The target is a bacterial nuclear transport factor 2 family protein.

Target sequence: MKADIRELQQAFDHAELHADTNRLNALLADDFMSIGERGYLLDKRQWIDRHADFAYLSLTTTELDVRRYDRAAIVRCVQRSRATWRGEVMTLTVRLSQVWTELPDGWRLAGIQFSSLDPV

Starting binder sequence: SDDDNPFSQVLRSVFDKLKASDLSVAERKAELQERYDALIDFMPPFGTATAEEEAQVRRAAERLLPELAE

Backbone model:
Amino acid sequence: MKADIRELQQAFDHAELHADTNRLNALLADDFMSIGERGYLLDKRQWIDRHADFAYLSLTTTELDVRRYDRAAIVRCVQRSRATWRGEVMTLTVRLSQVWTELPDGWRLAGIQFSSLDPV
Amino acid sequence: SDDDNPFSQVLRSVFDKLKASDLSVAERKAELQERYDALIDFMPPFGTATAEEEAQVRRAAERLLPELAE
């Protein structure tokens, strides 16, 4: 039974949308890191803890591309969201990549990198 | 425009609420300063925040803080 990377990506989005910290803890690799547009890093704990001040109201993923290698997968997509930061509403659009890897205990999200979309 | 990014819009929304509040000028300035500081700390690791958007937020704060006394 091969893992369905699209289902893993959907589970991650669902956990993010609902700030499901237990599910995020299970989906993220212990050494997970994110890279923001300006090159700053968050580790796994920092990523999960950002939901203390930041919450999605809605999250839509488009342009989903999944490239699967032996024990790795790269996901690329565009996400549009409505979110709050300390009660203030934002609308966000981002292009991102995800690196998923198969570890002995299952598939885990190892990294995310963001890039802003330039309006043309 | 400095208004075209979501982070500057957050700061302006906070400003508008403070301007309409019954807080003193000193309390309004302290609250806007705290929200600005928190926003600036939030933005660099936030995935979509750019250097230009951060600069826009800084310029917006420079204009908005003195306007709370007006």
């Amino acid at each position: 039974m091969k893992a369905d990377i699209r289902e893993l990506q959907q589970a991650f989005d669902h956990a993010e949308l609902h700030a499901d910290t237990n599910r995020l803890n299970a989906l993220l690799a212990d050494d997970f890191m994110s890279i923001g547009e300006r090159g700053y890093l968050l580790d796994k704990r920092q990523w999960i803890d950002r939901h203390a001040d930041f919450a999605y109201l809605s999250l839509t993923t488009t342009e989903l591309d999944v490239r699967r290698y032996d024990r790795a997968a790269i996901v690329r997509c565009v996400q549009r969201s409505r979110a709050t930061w300390r009660g203030e509403v934002m609308t966000l659009t981002v292009r991102l990549s995800q690196v998923w890897t198969e570890l002995p205990d299952g598939w885990r999200l190892a990294g995310i990198q963001f890039s802003s979309l330039d309006p043309v | 425009s400095d208004d075209d990014n979501p982070f500057s819009q957050v700061l302006r929304s906070v400003f508008d609420k403070l301007k309409a509040s019954d807080l003193s000028v000193a309390e309004r300035k302290a609250e806007l300063q705290e929200r600005y500081d928190a926003l600036i700390d939030f933005m660099p690791p936030f995935g979509t925040a750019t250097a230009e958007e951060e600069a826009q937020v800084r310029r917006a704060a420079e204009r908005l803080l003195p306007e709370l006394a007006e």

All structures and binding outcomes described here are computational predictions, not measurements.

The binder bearing A38K/F46L/E54I is predicted to hold the target far more weakly than the parent (the best design so far, here the starting binder). In the parent, A38 in helix 2 rests against target W85, loop residue F46 touches target F54 and L92, and E54 in helix 3 forms a salt bridge with target R38. Isoleucine cannot make that bridge, but the variant has no reliable bound structure, and no single edit can be blamed.

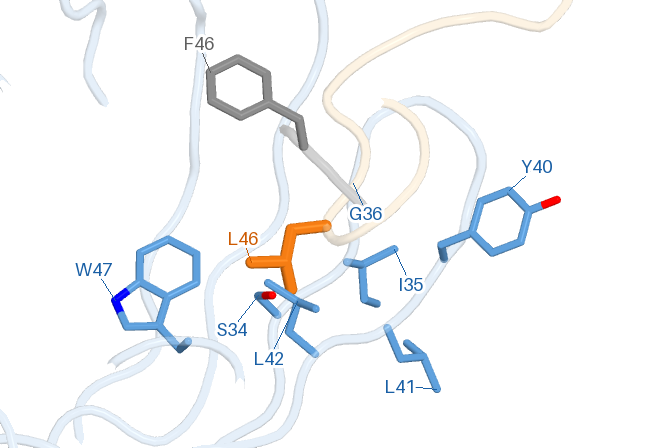
F46L, with the variant laid onto the parent's pose near target Y40, L42 and W47; the old side chain is gray, the new one orange and target residues blue. Only one of the repeated predictions is pictured each time, with dashes for its possible hydrogen bonds; the description keeps to bonds found in a majority of the models.

Variant G47S shows a large loss in predicted affinity. The parent's loop glycine makes a backbone-to-backbone hydrogen bond with target E37, whereas the variant cannot be placed on the target with confidence. Serine could in principle make the same bond, so the loop may depend on a backbone shape that glycine adopts more easily.

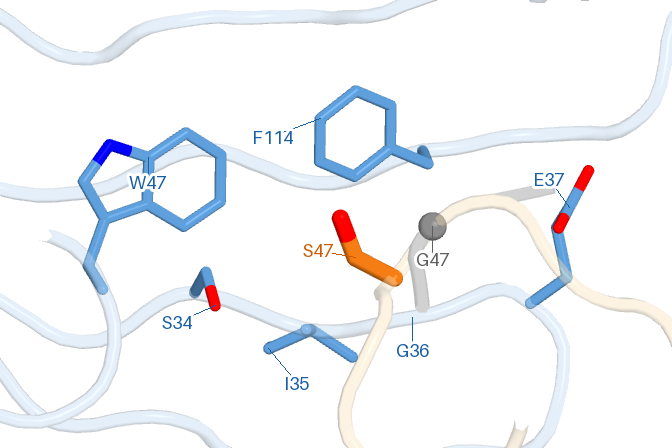
G47S beside target G36, E37 and F114.

Set against the parent, V14S/K17L/A38E is far inferior in modeled binding. In the parent's helix 1, V14 lies against target E88 and K17 forms a salt bridge with it, while A38 meets target W85. The edits shrink the valine, remove the lysine's charge and put an acid beside the tryptophan. No dependable pose emerges, and their effects cannot be separated.

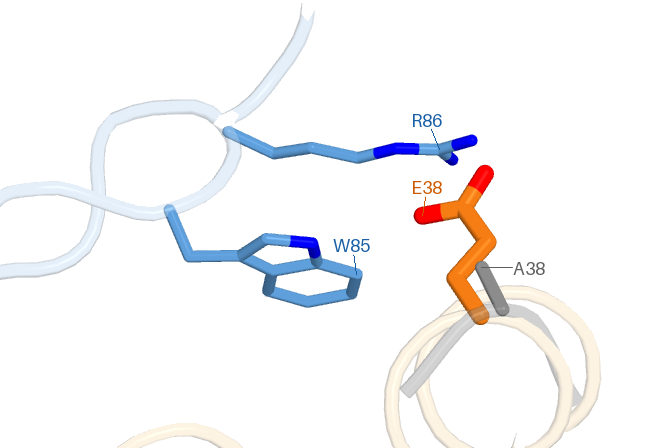
A38E, with the variant laid onto the parent's pose near target W85 and R86.

When A38F is modeled, the complex is greatly destabilized. The alanine's contact with target W85 gives way to an uncertain binding mode. An aromatic ring can pair well with tryptophan, but here helix 2 probably sits too close to accommodate one.

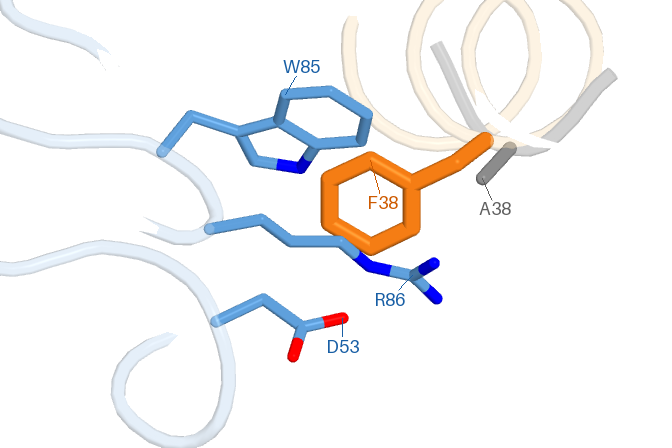
A38F, with the variant laid onto the parent's pose near target D53, W85 and R86.

With P45K, the binder is predicted to bind more tightly, and this variant becomes the parent. Lysine, at the end of helix 2, keeps the proline's contact with target L42. The new contacts lie elsewhere: binder F42 reaches target R50, and binder F46 adds target W85 and M90. The lysine forms no salt bridge, so the gain may come from a less constrained backbone that lets these phenylalanines settle.

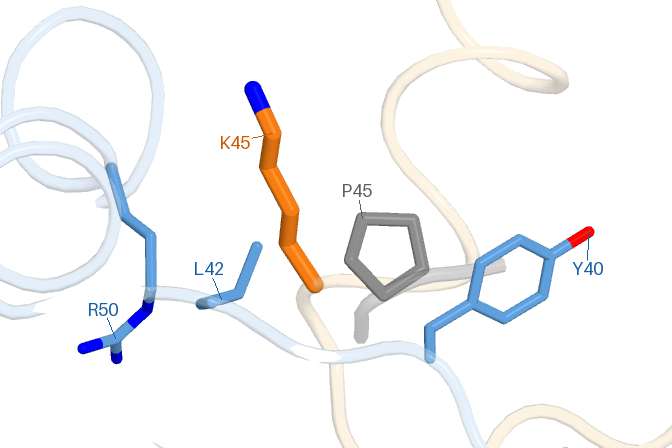
P45K among target Y40, L42 and R50.

The F46V variant is expected to bind about as strongly as the parent, which is retained. Phenylalanine touches target F54, W85, M90 and L92, and of these valine keeps only L92. Binder K45 gains target Y40, while binder F42 loses target R50. The ring thus seems dispensable in this background, despite its broad contact.

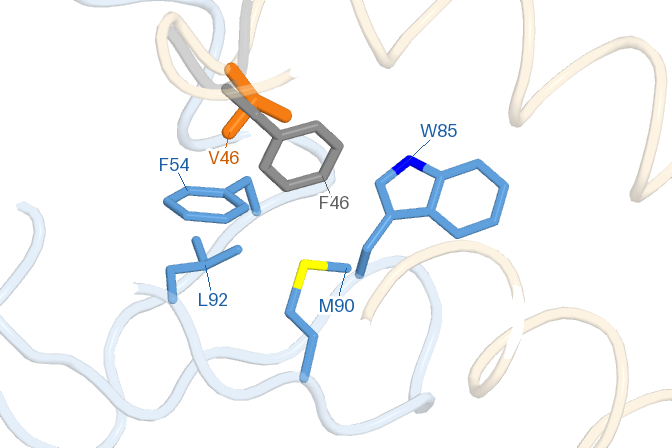
F46V with target F54, W85, M90 and L92.

The binder bearing P6K/E34A/A51P is predicted to associate with the target far less well than the parent, and its placement is unreliable. The edits charge a helix 1 position that lay against target L92, remove the salt bridge from helix 2 to target R86, and put proline in helix 3 where alanine grazed target R38. Any of these could contribute.

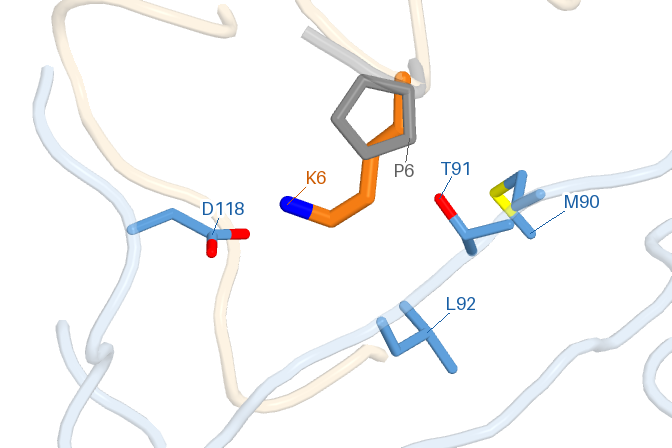
P6K near target M90, T91, L92 and D118.

Variant K17Y shows a loss in predicted affinity. Lysine forms a salt bridge with target E88, whereas tyrosine makes no persistent contact with the target. This points to a useful role for the positive charge on helix 1.

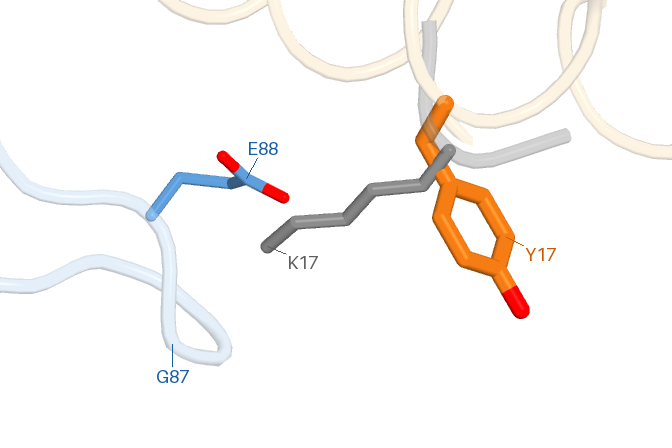
K17Y beside target G87 and E88.

Compared with the parent, L39M/P44I/K45S is far inferior in computed binding. The parent's helix 2 presents L39 to target W85, P44 to target Y40 and K45 to target L42. The variant alters the shape of each of these side chains and has no trustworthy pose, leaving the cause unresolved.

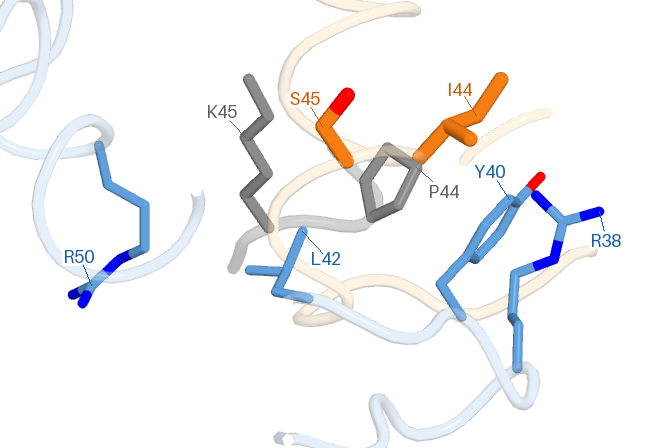
P44I/K45S, with the variant laid onto the parent's pose near target R38, Y40, L42 and R50.

When A38G/K45G/T50S is modeled, the complex is strongly destabilized. Each side chain shrinks, and packing fades to glancing contact: G38 with target W85, G45 with target L42, and loop residue S50 with target E37 and R38. Binder F42 loses target R50, and binder F46 loses target W85. Binder R35 is no longer near the like-charged target R86, but any relief is evidently outweighed, perhaps by thinner packing and a helix loosened by glycine.

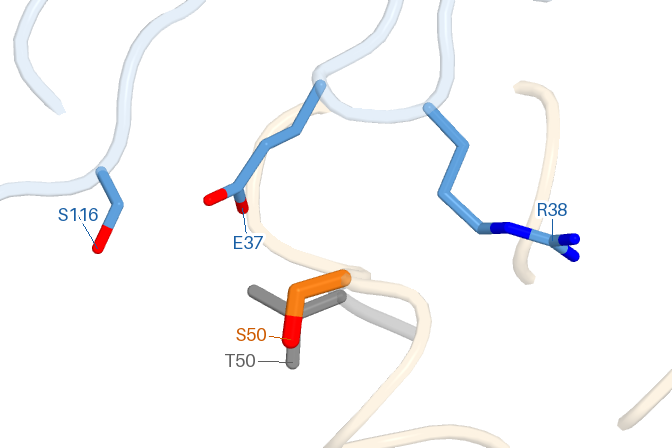
T50S, from the combined variant, near target E37, R38 and S116.

With K17S/L39V/F46M, the binder is predicted to bind much less tightly and has no well-defined position on the target. Serine cannot form K17's salt bridge with target E88, valine shortens the side chain facing target W85, and methionine replaces the ring that touched target F54, W85, M90 and L92. Losing the bridge probably contributes, given K17Y, but the edits are not isolated.

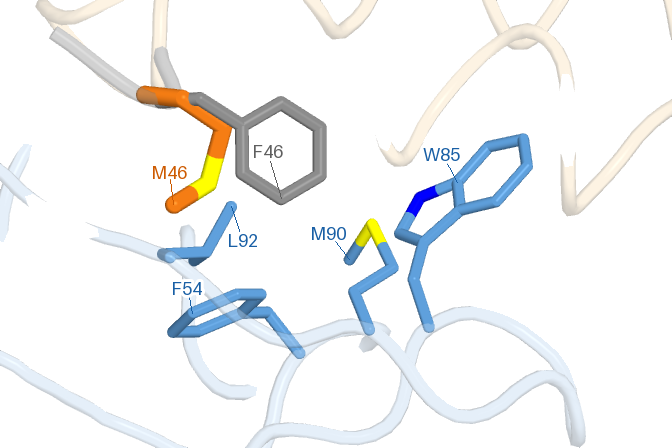
F46M with target F54, W85, M90 and L92.

The F7W/L39M/E54Y variant is expected to bind far less strongly than the parent. In helix 1, W7 keeps target M90 but trades target L92 for W85. Binder M39 still meets target W85, and binder Y54 lies against target R38 where glutamate formed a salt bridge. Binder F42 loses target R50, and binder F46 loses target W85 and M90. The missing charge pair and the rearranged hydrophobic cluster are both plausible causes.

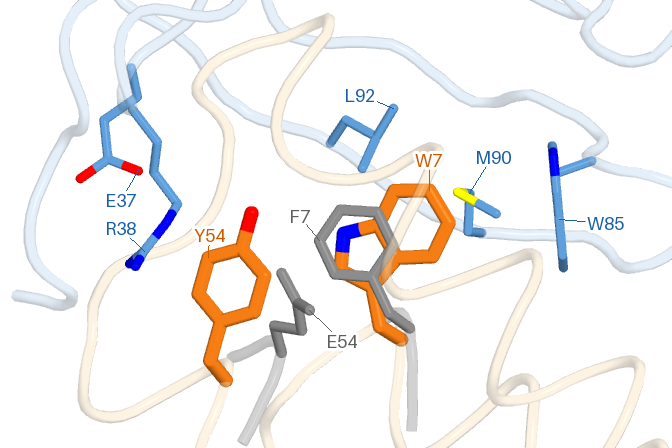
F7W/E54Y with target E37, R38, W85, M90 and L92.

The binder bearing T50S alone is predicted to hold the target less well than the parent. Threonine packs against target E37, while serine only brushes target E37 and R38. Binder K45 gains target Y40, but binder F42 loses target R50 and binder F46 loses target W85. Both residues carry a hydroxyl, so threonine's methyl group probably helps seat the loop.

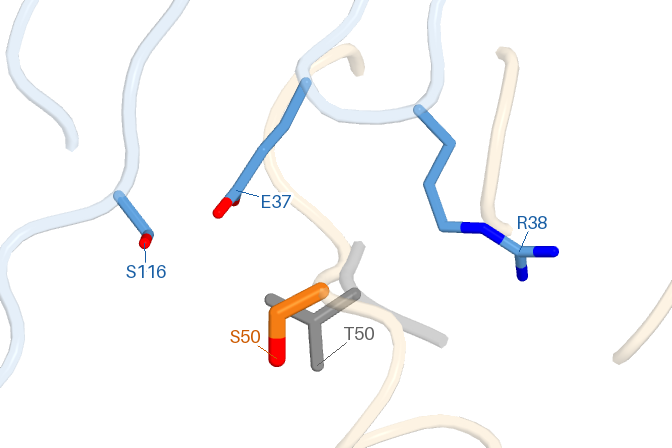
T50S near target E37, R38 and S116.

Variant L39I shows a large loss in predicted affinity. Isoleucine still touches target W85, and binder R35 now does too, but binder V10 and F46 lose that tryptophan and binder F42 loses target R50. Branching closer to the backbone may disturb the fit around W85, suggesting that shape matters here as well as hydrophobicity.

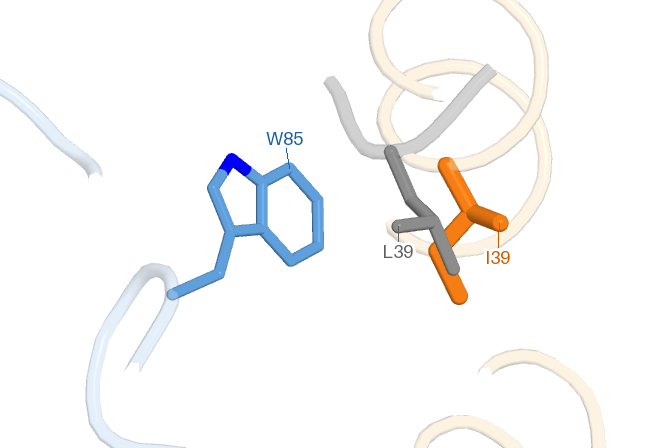
L39I against target W85.

Set against the parent, K45F/G47W/A51E is far inferior in modeled binding. Binder F45 keeps the contact with target L42, and binder E51 sits more firmly against target R38 than alanine did. The tryptophan preserves the backbone hydrogen bond with target E37 and adds target W47, R50, F54, Y56 and F114. Binder R35 also leaves the vicinity of target R86. These apparently favorable contacts do not explain the loss.

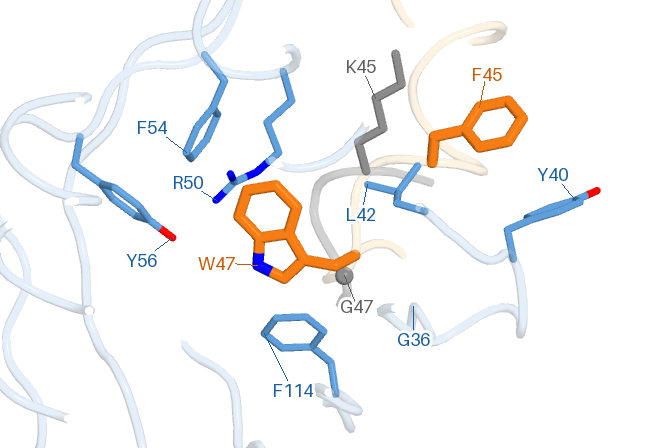
K45F/G47W among target Y40, L42, R50, F54, Y56 and F114.

When P44L/E52R/E53Q is modeled, the complex is stabilized, and the edits are kept. Leucine meets target R38, whereas proline met target Y40. In helix 3, neither glutamate had a lasting target contact, but R52 forms a salt bridge with target D118 and Q53 grazes it. Binder K45 moves from target L42 to Y40, binder F42 trades target R50 for M90, binder F46 gains target L42, and binder P6 loses target L92. A better charge match near D118 is a plausible reason, although no edit is tested alone.

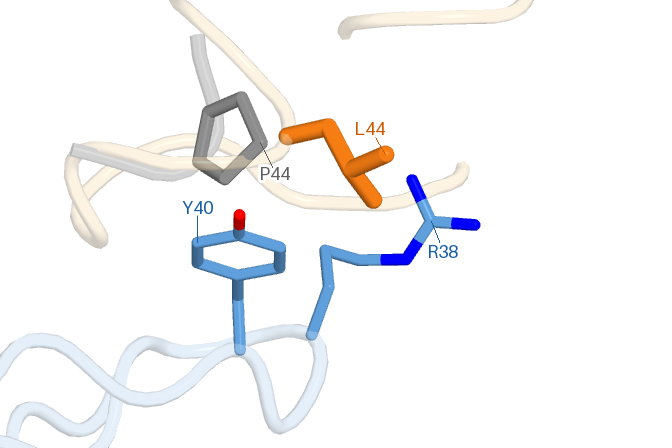
P44L beside target R38 and Y40.

This variant is the best overall, carrying P44L/P45K/E52R/E53Q relative to the start. It has a confidently modeled interface and far stronger predicted binding than the starting binder.

Final binder sequence: SDDDNPFSQVLRSVFDKLKASDLSVAERKAELQERYDALIDFMLKFGTATARQEAQVRRAAERLLPELAE

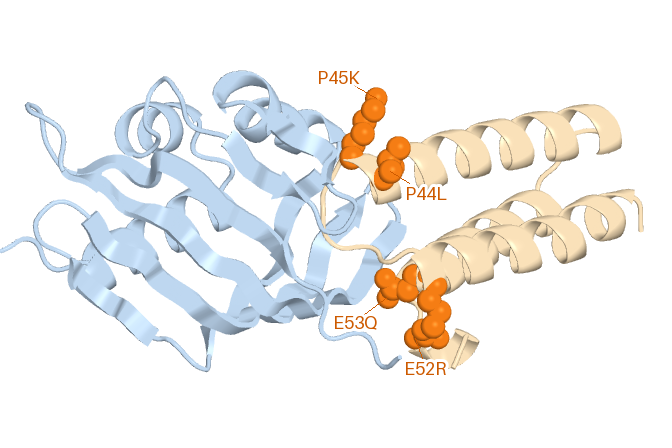
The final complex, with the target in pale blue, the binder in pale orange and side chains that differ from the start as orange spheres.

The predictions favor a closely fitted hydrophobic cluster on target F54, W85, M90 and L92, supplied by binder F7, V10, A38, L39 and F42. Alanine at 38 and leucine at 39 suit W85, while phenylalanine and isoleucine, respectively, are best avoided there. Binder position 46 is more forgiving, having tolerated valine in an earlier parent. The loop along target E37 favors glycine at 47 and threonine at 50 over serine at either. Lysine is preferred to proline at binder position 45, and leucine at 44 is supported only in combination.

Around this core, the favored design pairs opposite charges: binder K17 with target E88, binder E34 with target R86, binder R52 with target D118, and binder E54 with target R38. Of these, only K17 is tested by a single edit. The predictions argue against giving up these pairs, thinning the packing, or adding bulk simply because it touches more of the target.